The surface we are looking at is mostly helical, with a little loop at its edges. It offers a patch of leucine, alanine and glycine, bordered by acidic, basic and polar side chains. It belongs to a TfoX N-terminal domain-containing protein from Cellulomonas cellasea, and the binder covering it is a nanobody. Nobody has measured binding here: every structure and outcome is a computed prediction.

Here is the target: MTTVAQLRKAALDLPEVEEGTHFGMVSFSIRGRGFAAVTEDGAVQLHMDDQDAELGLAAHPTAERLVRMGRPIGIRVPLADVGGQALNGLVHAAWRSRAPKRLAERAD

And here is the starting nanobody: QVQLQESGGGLVQPGGSLRLSCAASGDTSRIFYMGWYRQSPGKQRELVATIFGIGTTIHVYSVKGRFTISRENAKNAWYLQMNSLKPEDTGVYYCHARFYSGGNSWGQGTQVTVSS

The two are predicted to dock like this:
């Protein structure tokens, strides 16, 4: 069972991440670009390349692909359905999708 | 620049085990995560398991508890330990690398056949 606190730790351990709120819910961004946000129903929305989204979708039956204007933009998954280890990987993939390329290539 | 070569495939009876290996050459520091995919006859290639540079793993539901992805840092090698094999696990298994840059590298595949 993954909590908002575990999500916060996973996100803030990454370079240049800023925590914010959006409609009272926790969100995370890198240089003004949001990559993770908690929803009122206890899910997390993660912005990521569609190839990386397959990791979350293949392993979690309740995960949903997010699509905007016919383009995949990431995934939505209930926090309760994501193990803490998988969360770290998925949050990292979300951050990488929004981070400047130079920064993403040096983050390990 | 990163080249991947799989080994360890073969013919095995149901209930048996195999260990697949993936050897990487080149600049492996660029690897964001490694994975194994498989492709059964007439089907699309599907994810089996992933391991991130930070060590966390993801396994798809159908293999959870039976397959384990791991790595050996000293050898630039990644493994898929496959236990309790079933005929539906038959297929070509591909090693895959995803780079921090967003690029990919794929091995040529190794055949796994689980005879009924």
């Amino acid at each position: 069972m993954t909590t908002v606190a575990q999500l916060r730790k996973a996100a803030l351990d990454l370079p240049e991440v800023e925590e914010g709120t959006h409609f009272g819910m926790v969100s995370f961004s890198i240089r003004g670009r949001g990559f993770a946000a908690v929803t009122e129903d206890g899910a997390v929305q993660l912005h990521m390349d569609d190839q990386d989204a397959e990791l979350g979708l293949a392993a979690h039956p309740t995960a949903e692909r997010l699509v905007r204007m016919g383009r995949p933009i990431g995934i939505r998954v209930p926090l309760a359905d994501v193990g803490g280890q998988a969360l770290n990987g998925l949050v990292h993939a979300a951050w990488r999708s929004r981070a400047p390329k130079r920064l993403a290539e040096r983050a390990d | 620049q990163v080249q991947l070569q799989e080994s360890g495939g073969g013919l095995v009876q149901p209930g048996g085990s195999l260990r697949l290996s993936c050897a990487a050459s080149g600049d492996t520091s660029r690897i964001f995560y490694m994975g194994w995919y498989r492709q059964s006859p007439g089907k699309q290639r599907e994810l089996v398991a992933t391991i991130f540079g930070i060590g966390t793993t993801i396994h798809v539901y159908s293999v959870k508890g039976r397959f384990t992805i791991s790595r050996e840092n000293a050898k630039n090698a990644w493994y898929l330990q496959m236990n309790s094999l079933k005929p539906e696990d038959t297929g070509v298994y591909y090693c895959h690398a995803r780079f921090y840059s967003g690029g990919n590298s794929w091995g040529q595949g190794t055949q796994v056949t689980v005879s009924s």

Numbering runs sequentially along each chain and follows no antibody scheme. All substitutions are in the binder, and each variant is built on and compared with the baseline, the best design so far.

We begin in CDR1 with Phe32 to Leu. The phenylalanine lies against the target's His92, Ala93 and Arg96. The variant is a much poorer predicted binder. Leucine reaches only Ala93, and the binder's Tyr100 loses its backbone hydrogen bond to target Arg96 and its contact with Ala107. A broad, flat ring probably covers this stretch of helix in a way leucine cannot.

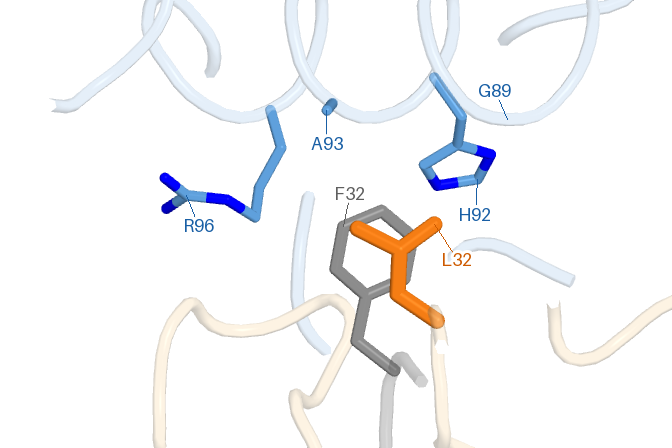
Phe32 to Leu beside Gly89, His92, Ala93 and Arg96, with the old side chain gray, the new one orange and target residues blue. Here and below, any dashes link polar atoms that lie close in one sampled model; the text counts only contacts that most of the models share.

In CDR3, we combine Arg98 to Tyr, Gly102 to Tyr and Asn104 to Ser. Arg98 forms salt bridges with the target's Asp49 and Asp52. Both it and Asn104 hydrogen-bond to target Gln51, while Gly102 grazes target Arg96. The result is a far poorer predicted binder, with no reliable placement on the target. Removing the positive charge from an acidic patch is a plausible cause, though the substitutions cannot be separated.

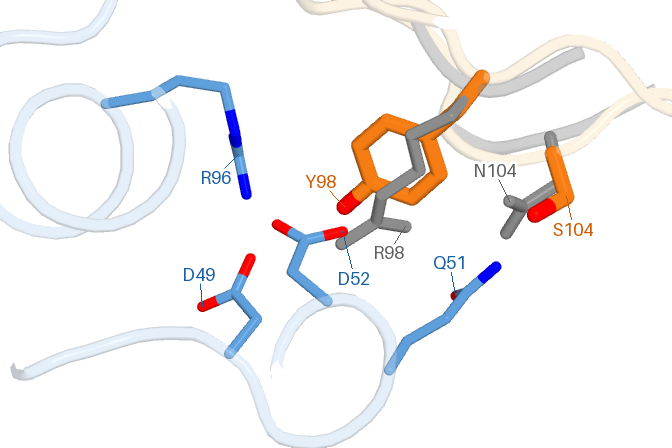
Arg98 to Tyr and Asn104 to Ser, overlaid on the baseline pose near target Asp49, Gln51, Asp52 and Arg96.

Now take Phe32 to Tyr, His96 to Trp and Asn104 to Asp. Phe32 covers the helix around target Ala93, and the other two hydrogen-bond to target Gln51. Together they make a much poorer predicted binder, whose position is uncertain. Added bulk, or a negative charge near the target's aspartates, could be responsible.

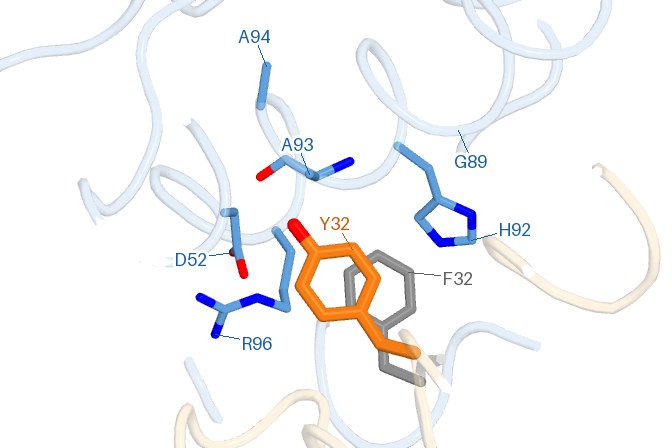
Phe32 to Tyr, overlaid on the baseline pose near target His92, Ala93 and Arg96.

What about Arg98 to Lys alone? This is the arginine that engages the target's Asp49, Gln51 and Asp52. The lysine variant is a far poorer predicted binder, and no convincing complex emerges. Positive charge alone is apparently insufficient. Arginine's flat guanidinium group can donate hydrogen bonds across a wider span than lysine's amine, which may be what this cluster requires.

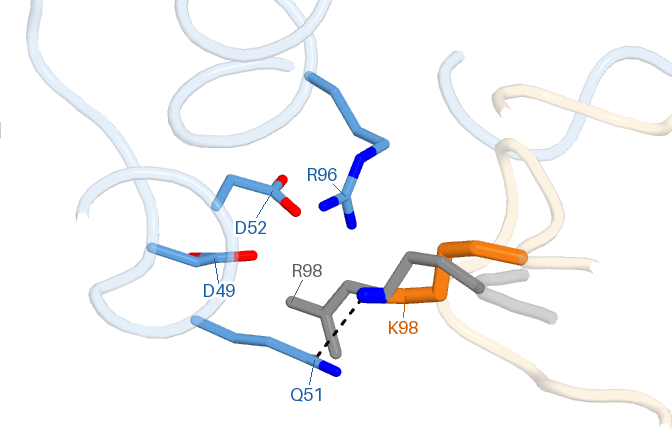
Arg98 to Lys beside target Asp49, Gln51, Asp52 and Arg96.

Next is Phe32 to Arg, replacing the ring that rests on target His92, Ala93 and Arg96. We get a much poorer predicted binder with no dependable pose. A flexible cation is probably ill suited to covering an alanine next to the target's own arginine.

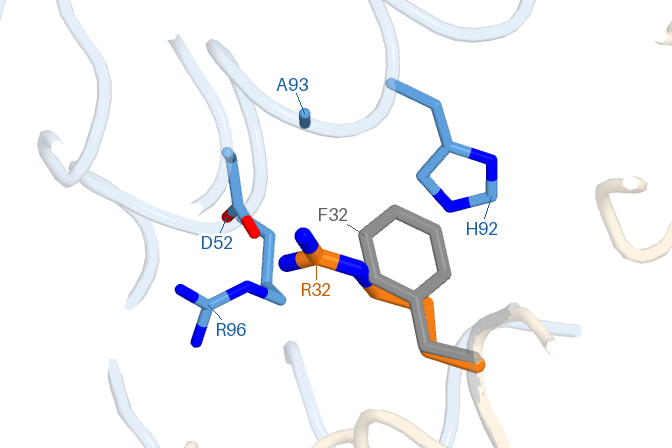
Phe32 to Arg, overlaid on the baseline pose near target Asp52, His92, Ala93 and Arg96.

We then combine Phe32 to Gly with two CDR2 substitutions, Thr50 to Trp and Phe52 to Leu. Phe32 sits over target Ala93, Thr50 and Phe52 both contact target Leu55, and Phe52 also covers Gly89. This is a far poorer predicted binder, which cannot be placed with confidence. Losing both rings while enlarging a small residue likely spoils the fit to the nonpolar patch.

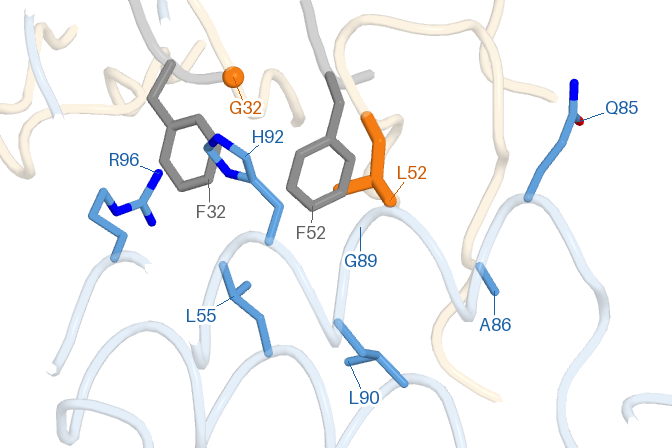
Phe52 to Leu and Phe32 to Gly near target Leu55, Gly89, His92 and Arg96.

Consider Tyr33 to Phe, Tyr100 to Glu and Asn104 to Lys. Tyr33, in CDR1, hydrogen-bonds to target Asp52 and leans on Leu55. Tyr100, in CDR3, makes its backbone bond to target Arg96 and contacts Glu105 and Ala107, while Asn104 bonds to target Gln51. Out comes a much poorer predicted binder, with no settled pose. Phenylalanine lacks the hydroxyl for Asp52, and the new glutamate might repel target Glu105, but neither explanation is tested alone.

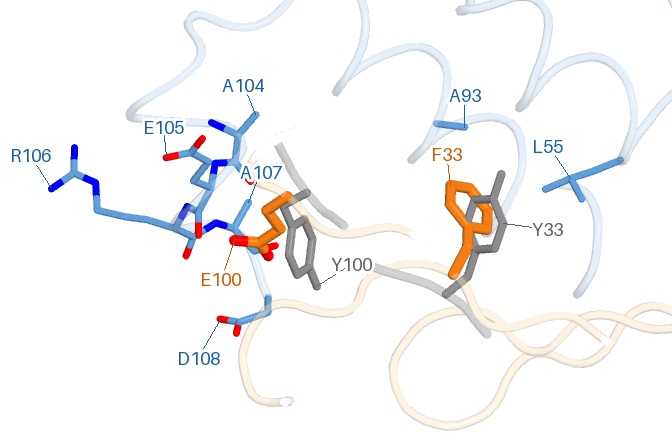
Tyr100 to Glu and Tyr33 to Phe, overlaid on the baseline pose near target Leu55, Glu105, Ala107 and Asp108.

In CDR2 we try Thr56 to Leu, where threonine rests against the target's Gln85. That yields a far poorer predicted binder. Leucine leaves Gln85 and only brushes target Ala59. The binder's Arg30 picks up target Asp108, and Tyr100 loses Ala107. Such distant effects suggest that the larger, nonpolar side chain shifts the whole nanobody.

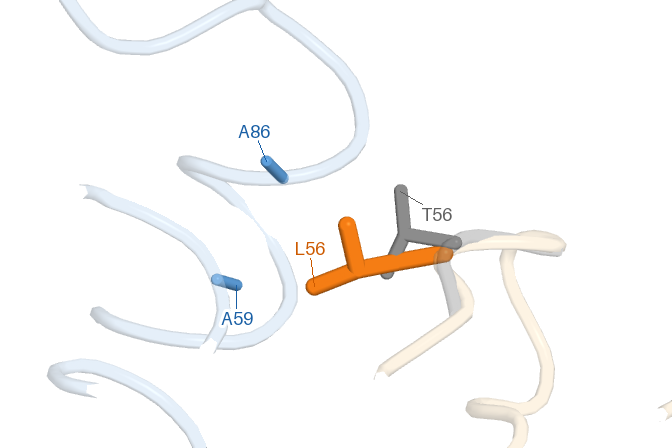
Thr56 to Leu near target Ala59 and Ala86, with the old binder overlaid on the new pose.

Now Tyr100 to Val, at the residue spanning target Arg96, Glu105 and Ala107. This variant is about as good a predicted binder as the baseline, and we do not keep it. Valine contacts Arg96 and Glu105, although the backbone bond disappears and the binder's Ser101 loses Glu105. In this background, the ring seems dispensable.

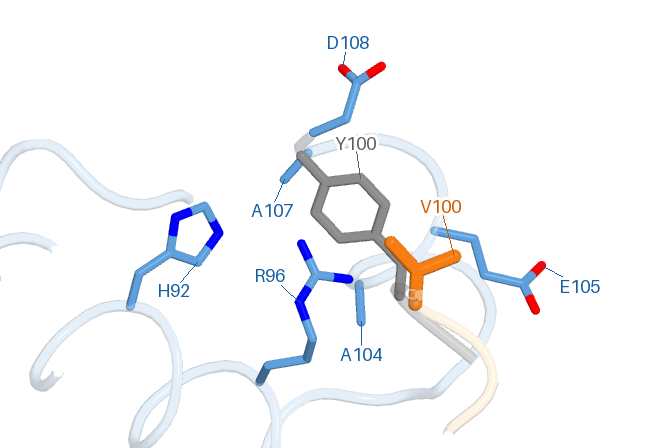
Tyr100 to Val near target Arg96, Glu105 and Ala107.

We turn to Tyr33 to Lys, Phe52 to Tyr and Tyr100 to Arg. The original rings contact, respectively, the target's Asp52 and Leu55, its Leu55 and Gly89, and its Arg96, Glu105 and Ala107. The combination is a much poorer predicted binder without a trustworthy pose. A hydroxyl pushed into the nonpolar patch, or a cation near target Arg96, might account for it.

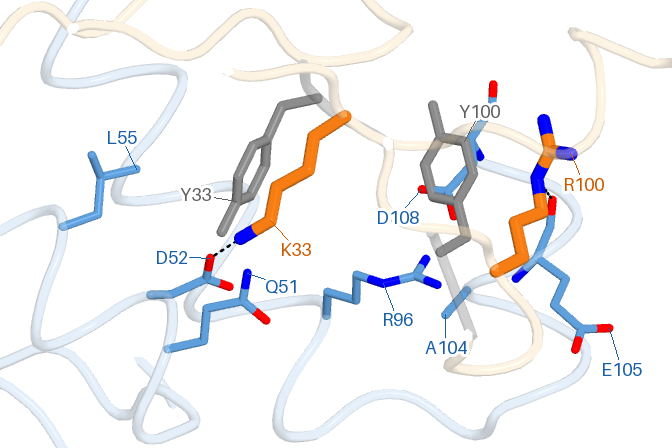
Tyr100 to Arg and Tyr33 to Lys near target Asp52, Leu55, Arg96 and Glu105.

Then comes Gly53 to Ser, at a CDR2 position with no lasting target contact. The variant is a better predicted binder and becomes the baseline. Serine makes no steady contact either, but the binder's Thr57 gains a backbone hydrogen bond to target Gln85. Meanwhile binder His96 loses its bond to Gln51, and Ser101 its contact with Glu105. The contacts do not clearly explain the gain; perhaps replacing a flexible glycine steadies the loop.

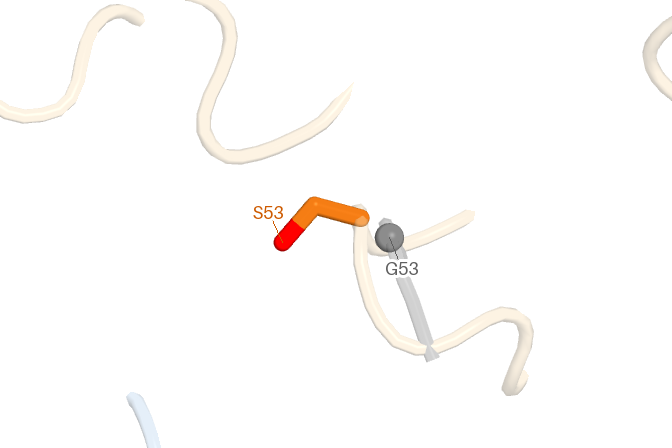
Gly53 to Ser, with no target residue close enough to draw.

With Ser53 in place, we add Tyr33 to Arg, Met34 to Ala and Gly103 to Ala. Tyr33 bonds to target Asp52 and touches Leu55, while the other two have no steady contact. This gives a better predicted binder, so all three are carried forward. Arg33 forms a salt bridge with Asp52 and still lies against Leu55. The binder's Tyr100 now contacts and hydrogen-bonds to target His92, and Arg30 reaches target Glu105. In exchange, binder Leu47 leaves target Ala58 and the Thr57 bond goes. The salt bridge is an appealing explanation, but the alanines may contribute by reshaping the loops.

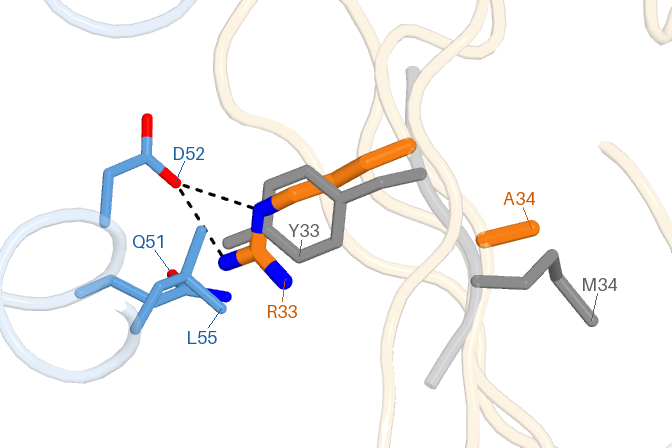
Tyr33 to Arg and Met34 to Ala near target Gln51, Asp52 and Leu55.

On this baseline we try Thr56 to Asn, Gly102 to Ser and Asn104 to Gly. Thr56 contacts target Gln85, Gly102 skims Arg96, and Asn104 bonds to Gln51. The variant is a poorer predicted binder. Yet Asn56 hydrogen-bonds to Gln85 and touches target Asn88, Ser102 bonds to Arg96, and Thr57 regains its backbone bond. Gly104 lets go of Gln51. That loss may outweigh the gains, since exposed hydrogen bonds often do little more than replace bonds to water.

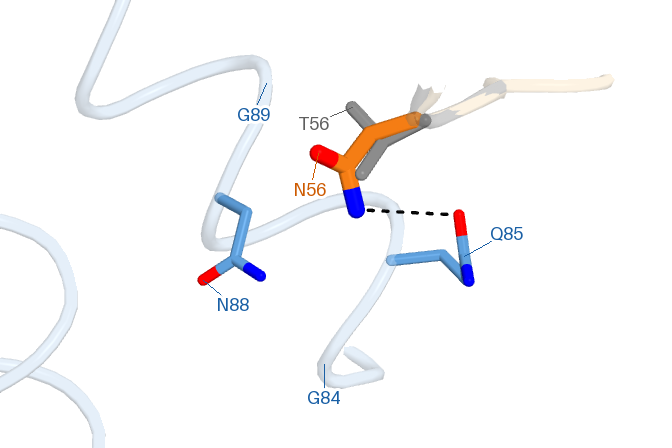
Thr56 to Asn beside target Gln85, Asn88 and Gly89.

Suppose we make two reversions, Arg33 to Tyr and Ser53 to Gly, along with Tyr100 to Phe. Arg33 pairs with target Asp52, Ser53 now grazes His92, and Tyr100 bonds to His92 and Arg96 while contacting Ala104, Glu105 and Ala107. We obtain a far poorer predicted binder. Tyr33 makes a hydrogen bond in place of the salt bridge, and Gly53 has no steady contact. Phe100 keeps only its His92 packing and backbone bond, and the binder's Ile54 comes away from target Asn88 and His92. Undoing parts of both earlier gains plausibly matters, so we cannot simply blame the missing hydroxyl.

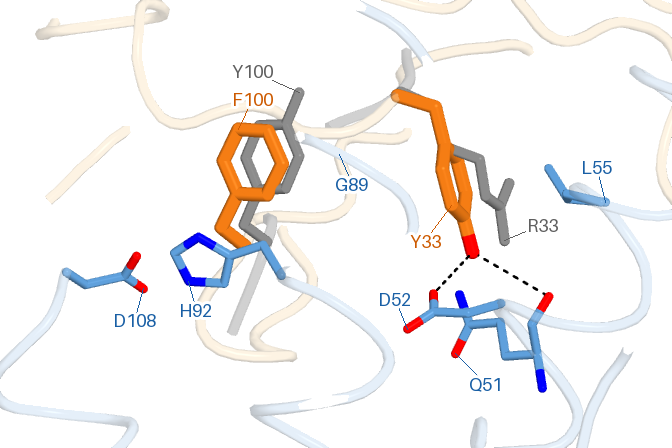
Tyr100 to Phe and Arg33 to Tyr near target Asp52, Leu55 and His92, with the old binder overlaid on the new pose.

Next, Phe99 to Trp alters a CDR3 residue that only brushes target Arg96. The variant is neither a better nor a poorer predicted binder, and the baseline stays. Tryptophan is similarly peripheral, though binder Tyr100 loses target Ala107. The larger ring seems to find nothing more to cover.

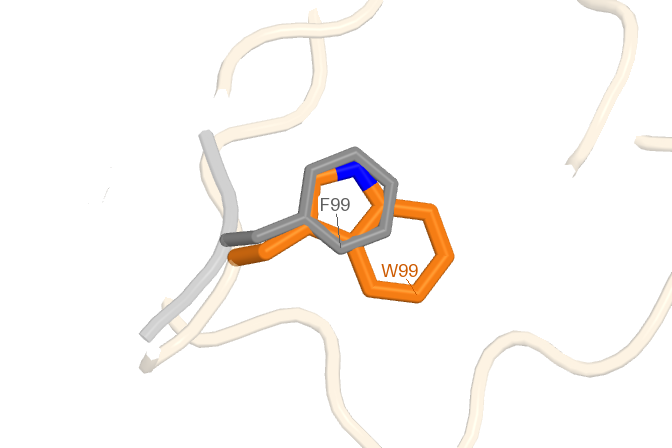
Phe99 to Trp, with no target residue near enough to show.

We return to CDR1 for Phe32 to His, again at the ring over target His92, Ala93 and Arg96. A much poorer predicted binder results. Histidine touches those same residues, but binder Tyr100 loses its bond to His92 and its contact with Ala107. Touching the same neighbors is evidently not enough, and the site probably prefers a larger, less polar ring.

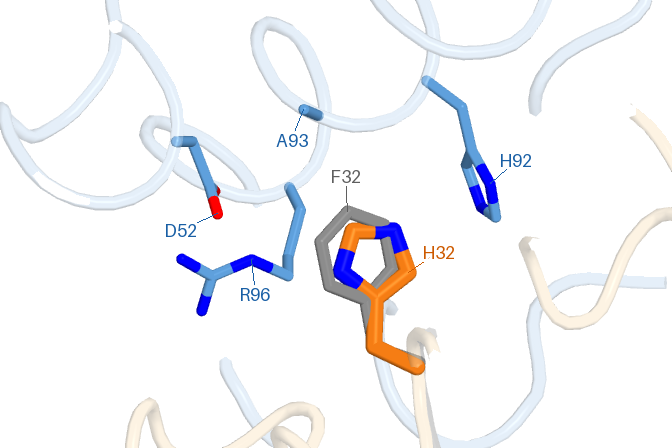
Phe32 to His beside target Asp52, His92, Ala93 and Arg96.

Now we combine Phe52 to Pro, Ile54 to Lys and Phe99 to Met. Phe52 covers target Leu55 and Gly89, Ile54 lies against Asn88 and His92, and Phe99 is at the fringe by Arg96. The variant is a far poorer predicted binder, and its docking is uncertain. Proline may distort CDR2 just as the loop loses much of its nonpolar surface.

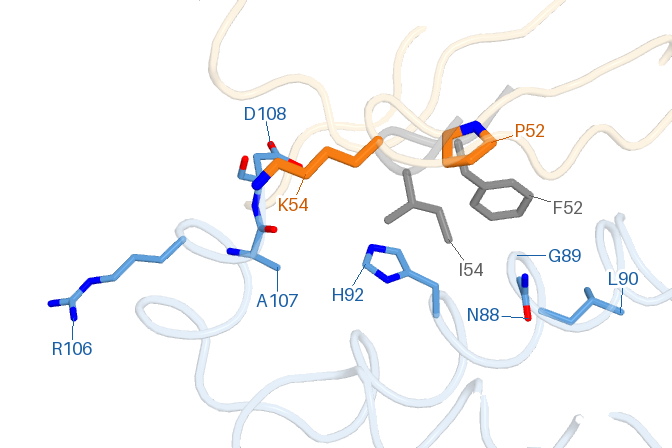
Phe52 to Pro and Ile54 to Lys, overlaid on the baseline pose near target Asn88, Gly89 and His92.

Within CDR3 we try His96 to Thr, Ser101 to Asn and Gly102 to Pro. These residues touch the target only lightly: His96 at Gln51, Ser101 at Arg96, Lys101 and Glu105, and Gly102 at Arg96. They give a much poorer predicted binder. Thr96 has no steady contact, and Asn101 and Pro102 remain marginal. Binder Arg33 gains a bond to the backbone of target Gln51, while Tyr100 loses its bond to His92. These small differences hardly explain the drop, so altered loop shape is a reasonable suspect.

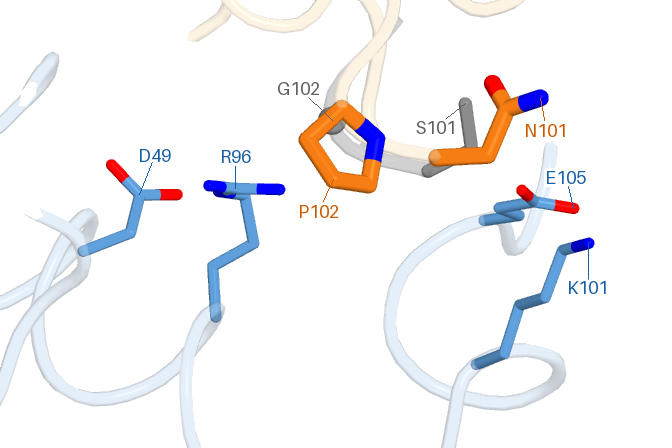
Ser101 to Asn and Gly102 to Pro near target Asp49, Arg96, Lys101 and Glu105.

Take Phe32 to Val, Arg33 to Leu and Tyr100 to Phe. Phe32 covers target Ala93 and its neighbors, Arg33 pairs with Asp52, and Tyr100 bonds to His92 and Arg96. This makes a far poorer predicted binder, with no credible pose. A ring, a charge and a hydroxyl vanish together, and any of these losses could contribute.

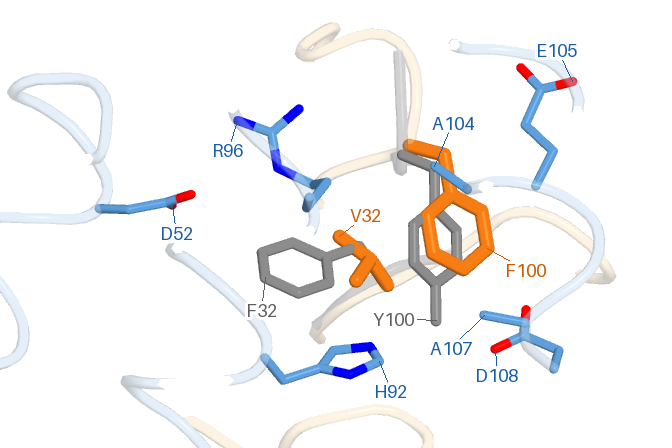
Tyr100 to Phe and Phe32 to Val, overlaid on the baseline pose near target Asp52, His92, Arg96 and Glu105.

The best design overall therefore carries Tyr33 to Arg, Met34 to Ala, Gly53 to Ser and Gly103 to Ala. It is a better predicted binder than the start, with a confidently modelled interface.

Here is its sequence: QVQLQESGGGLVQPGGSLRLSCAASGDTSRIFRAGWYRQSPGKQRELVATIFSIGTTIHVYSVKGRFTISRENAKNAWYLQMNSLKPEDTGVYYCHARFYSGANSWGQGTQVTVSS

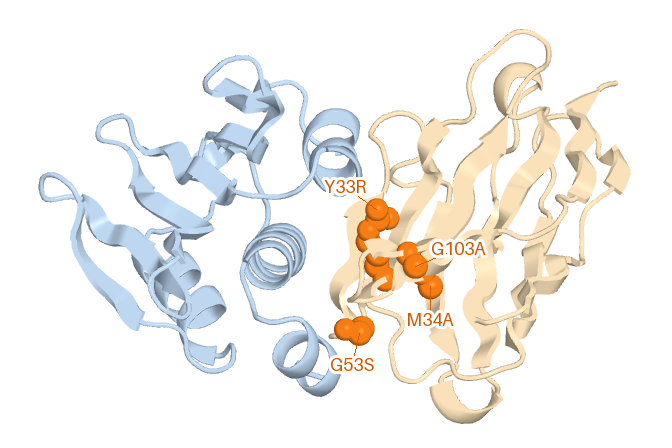
The final complex, with the target pale blue, the binder pale orange and the side chains that differ from the start as orange spheres.

So what does this target want? The predictions favor a large, nonpolar ring at binder position 32, over target His92, Ala93 and Arg96, and arginine at 98, against target Asp49, Gln51 and Asp52. Single substitutions support both choices. They also favor Arg33 beside target Asp52, though that arrives together with Ala34 and Ala103.

On the nonpolar patch, the favored design sets Leu47, Thr50 and Phe52 against target Leu55, Ile58 against Ala86 and Leu90, and Val60 against Ala58, although none is tested alone. Around the edge it keeps Ile54 on target Asn88 and His92, a small, polar Thr56 by Gln85, and Asn104 bonded to Gln51. Tyr100 makes broad contact around target His92 and Glu105, but valine does about as well in the starting background. Serine is preferred to glycine at 53, and extra bulk at 99 brings no gain.

The predictions argue against a smaller, more polar or charged residue at 32, lysine at 98 and leucine at 56. They also suggest caution with prolines in these loops, and with assuming that extra hydrogen bonds make a better design.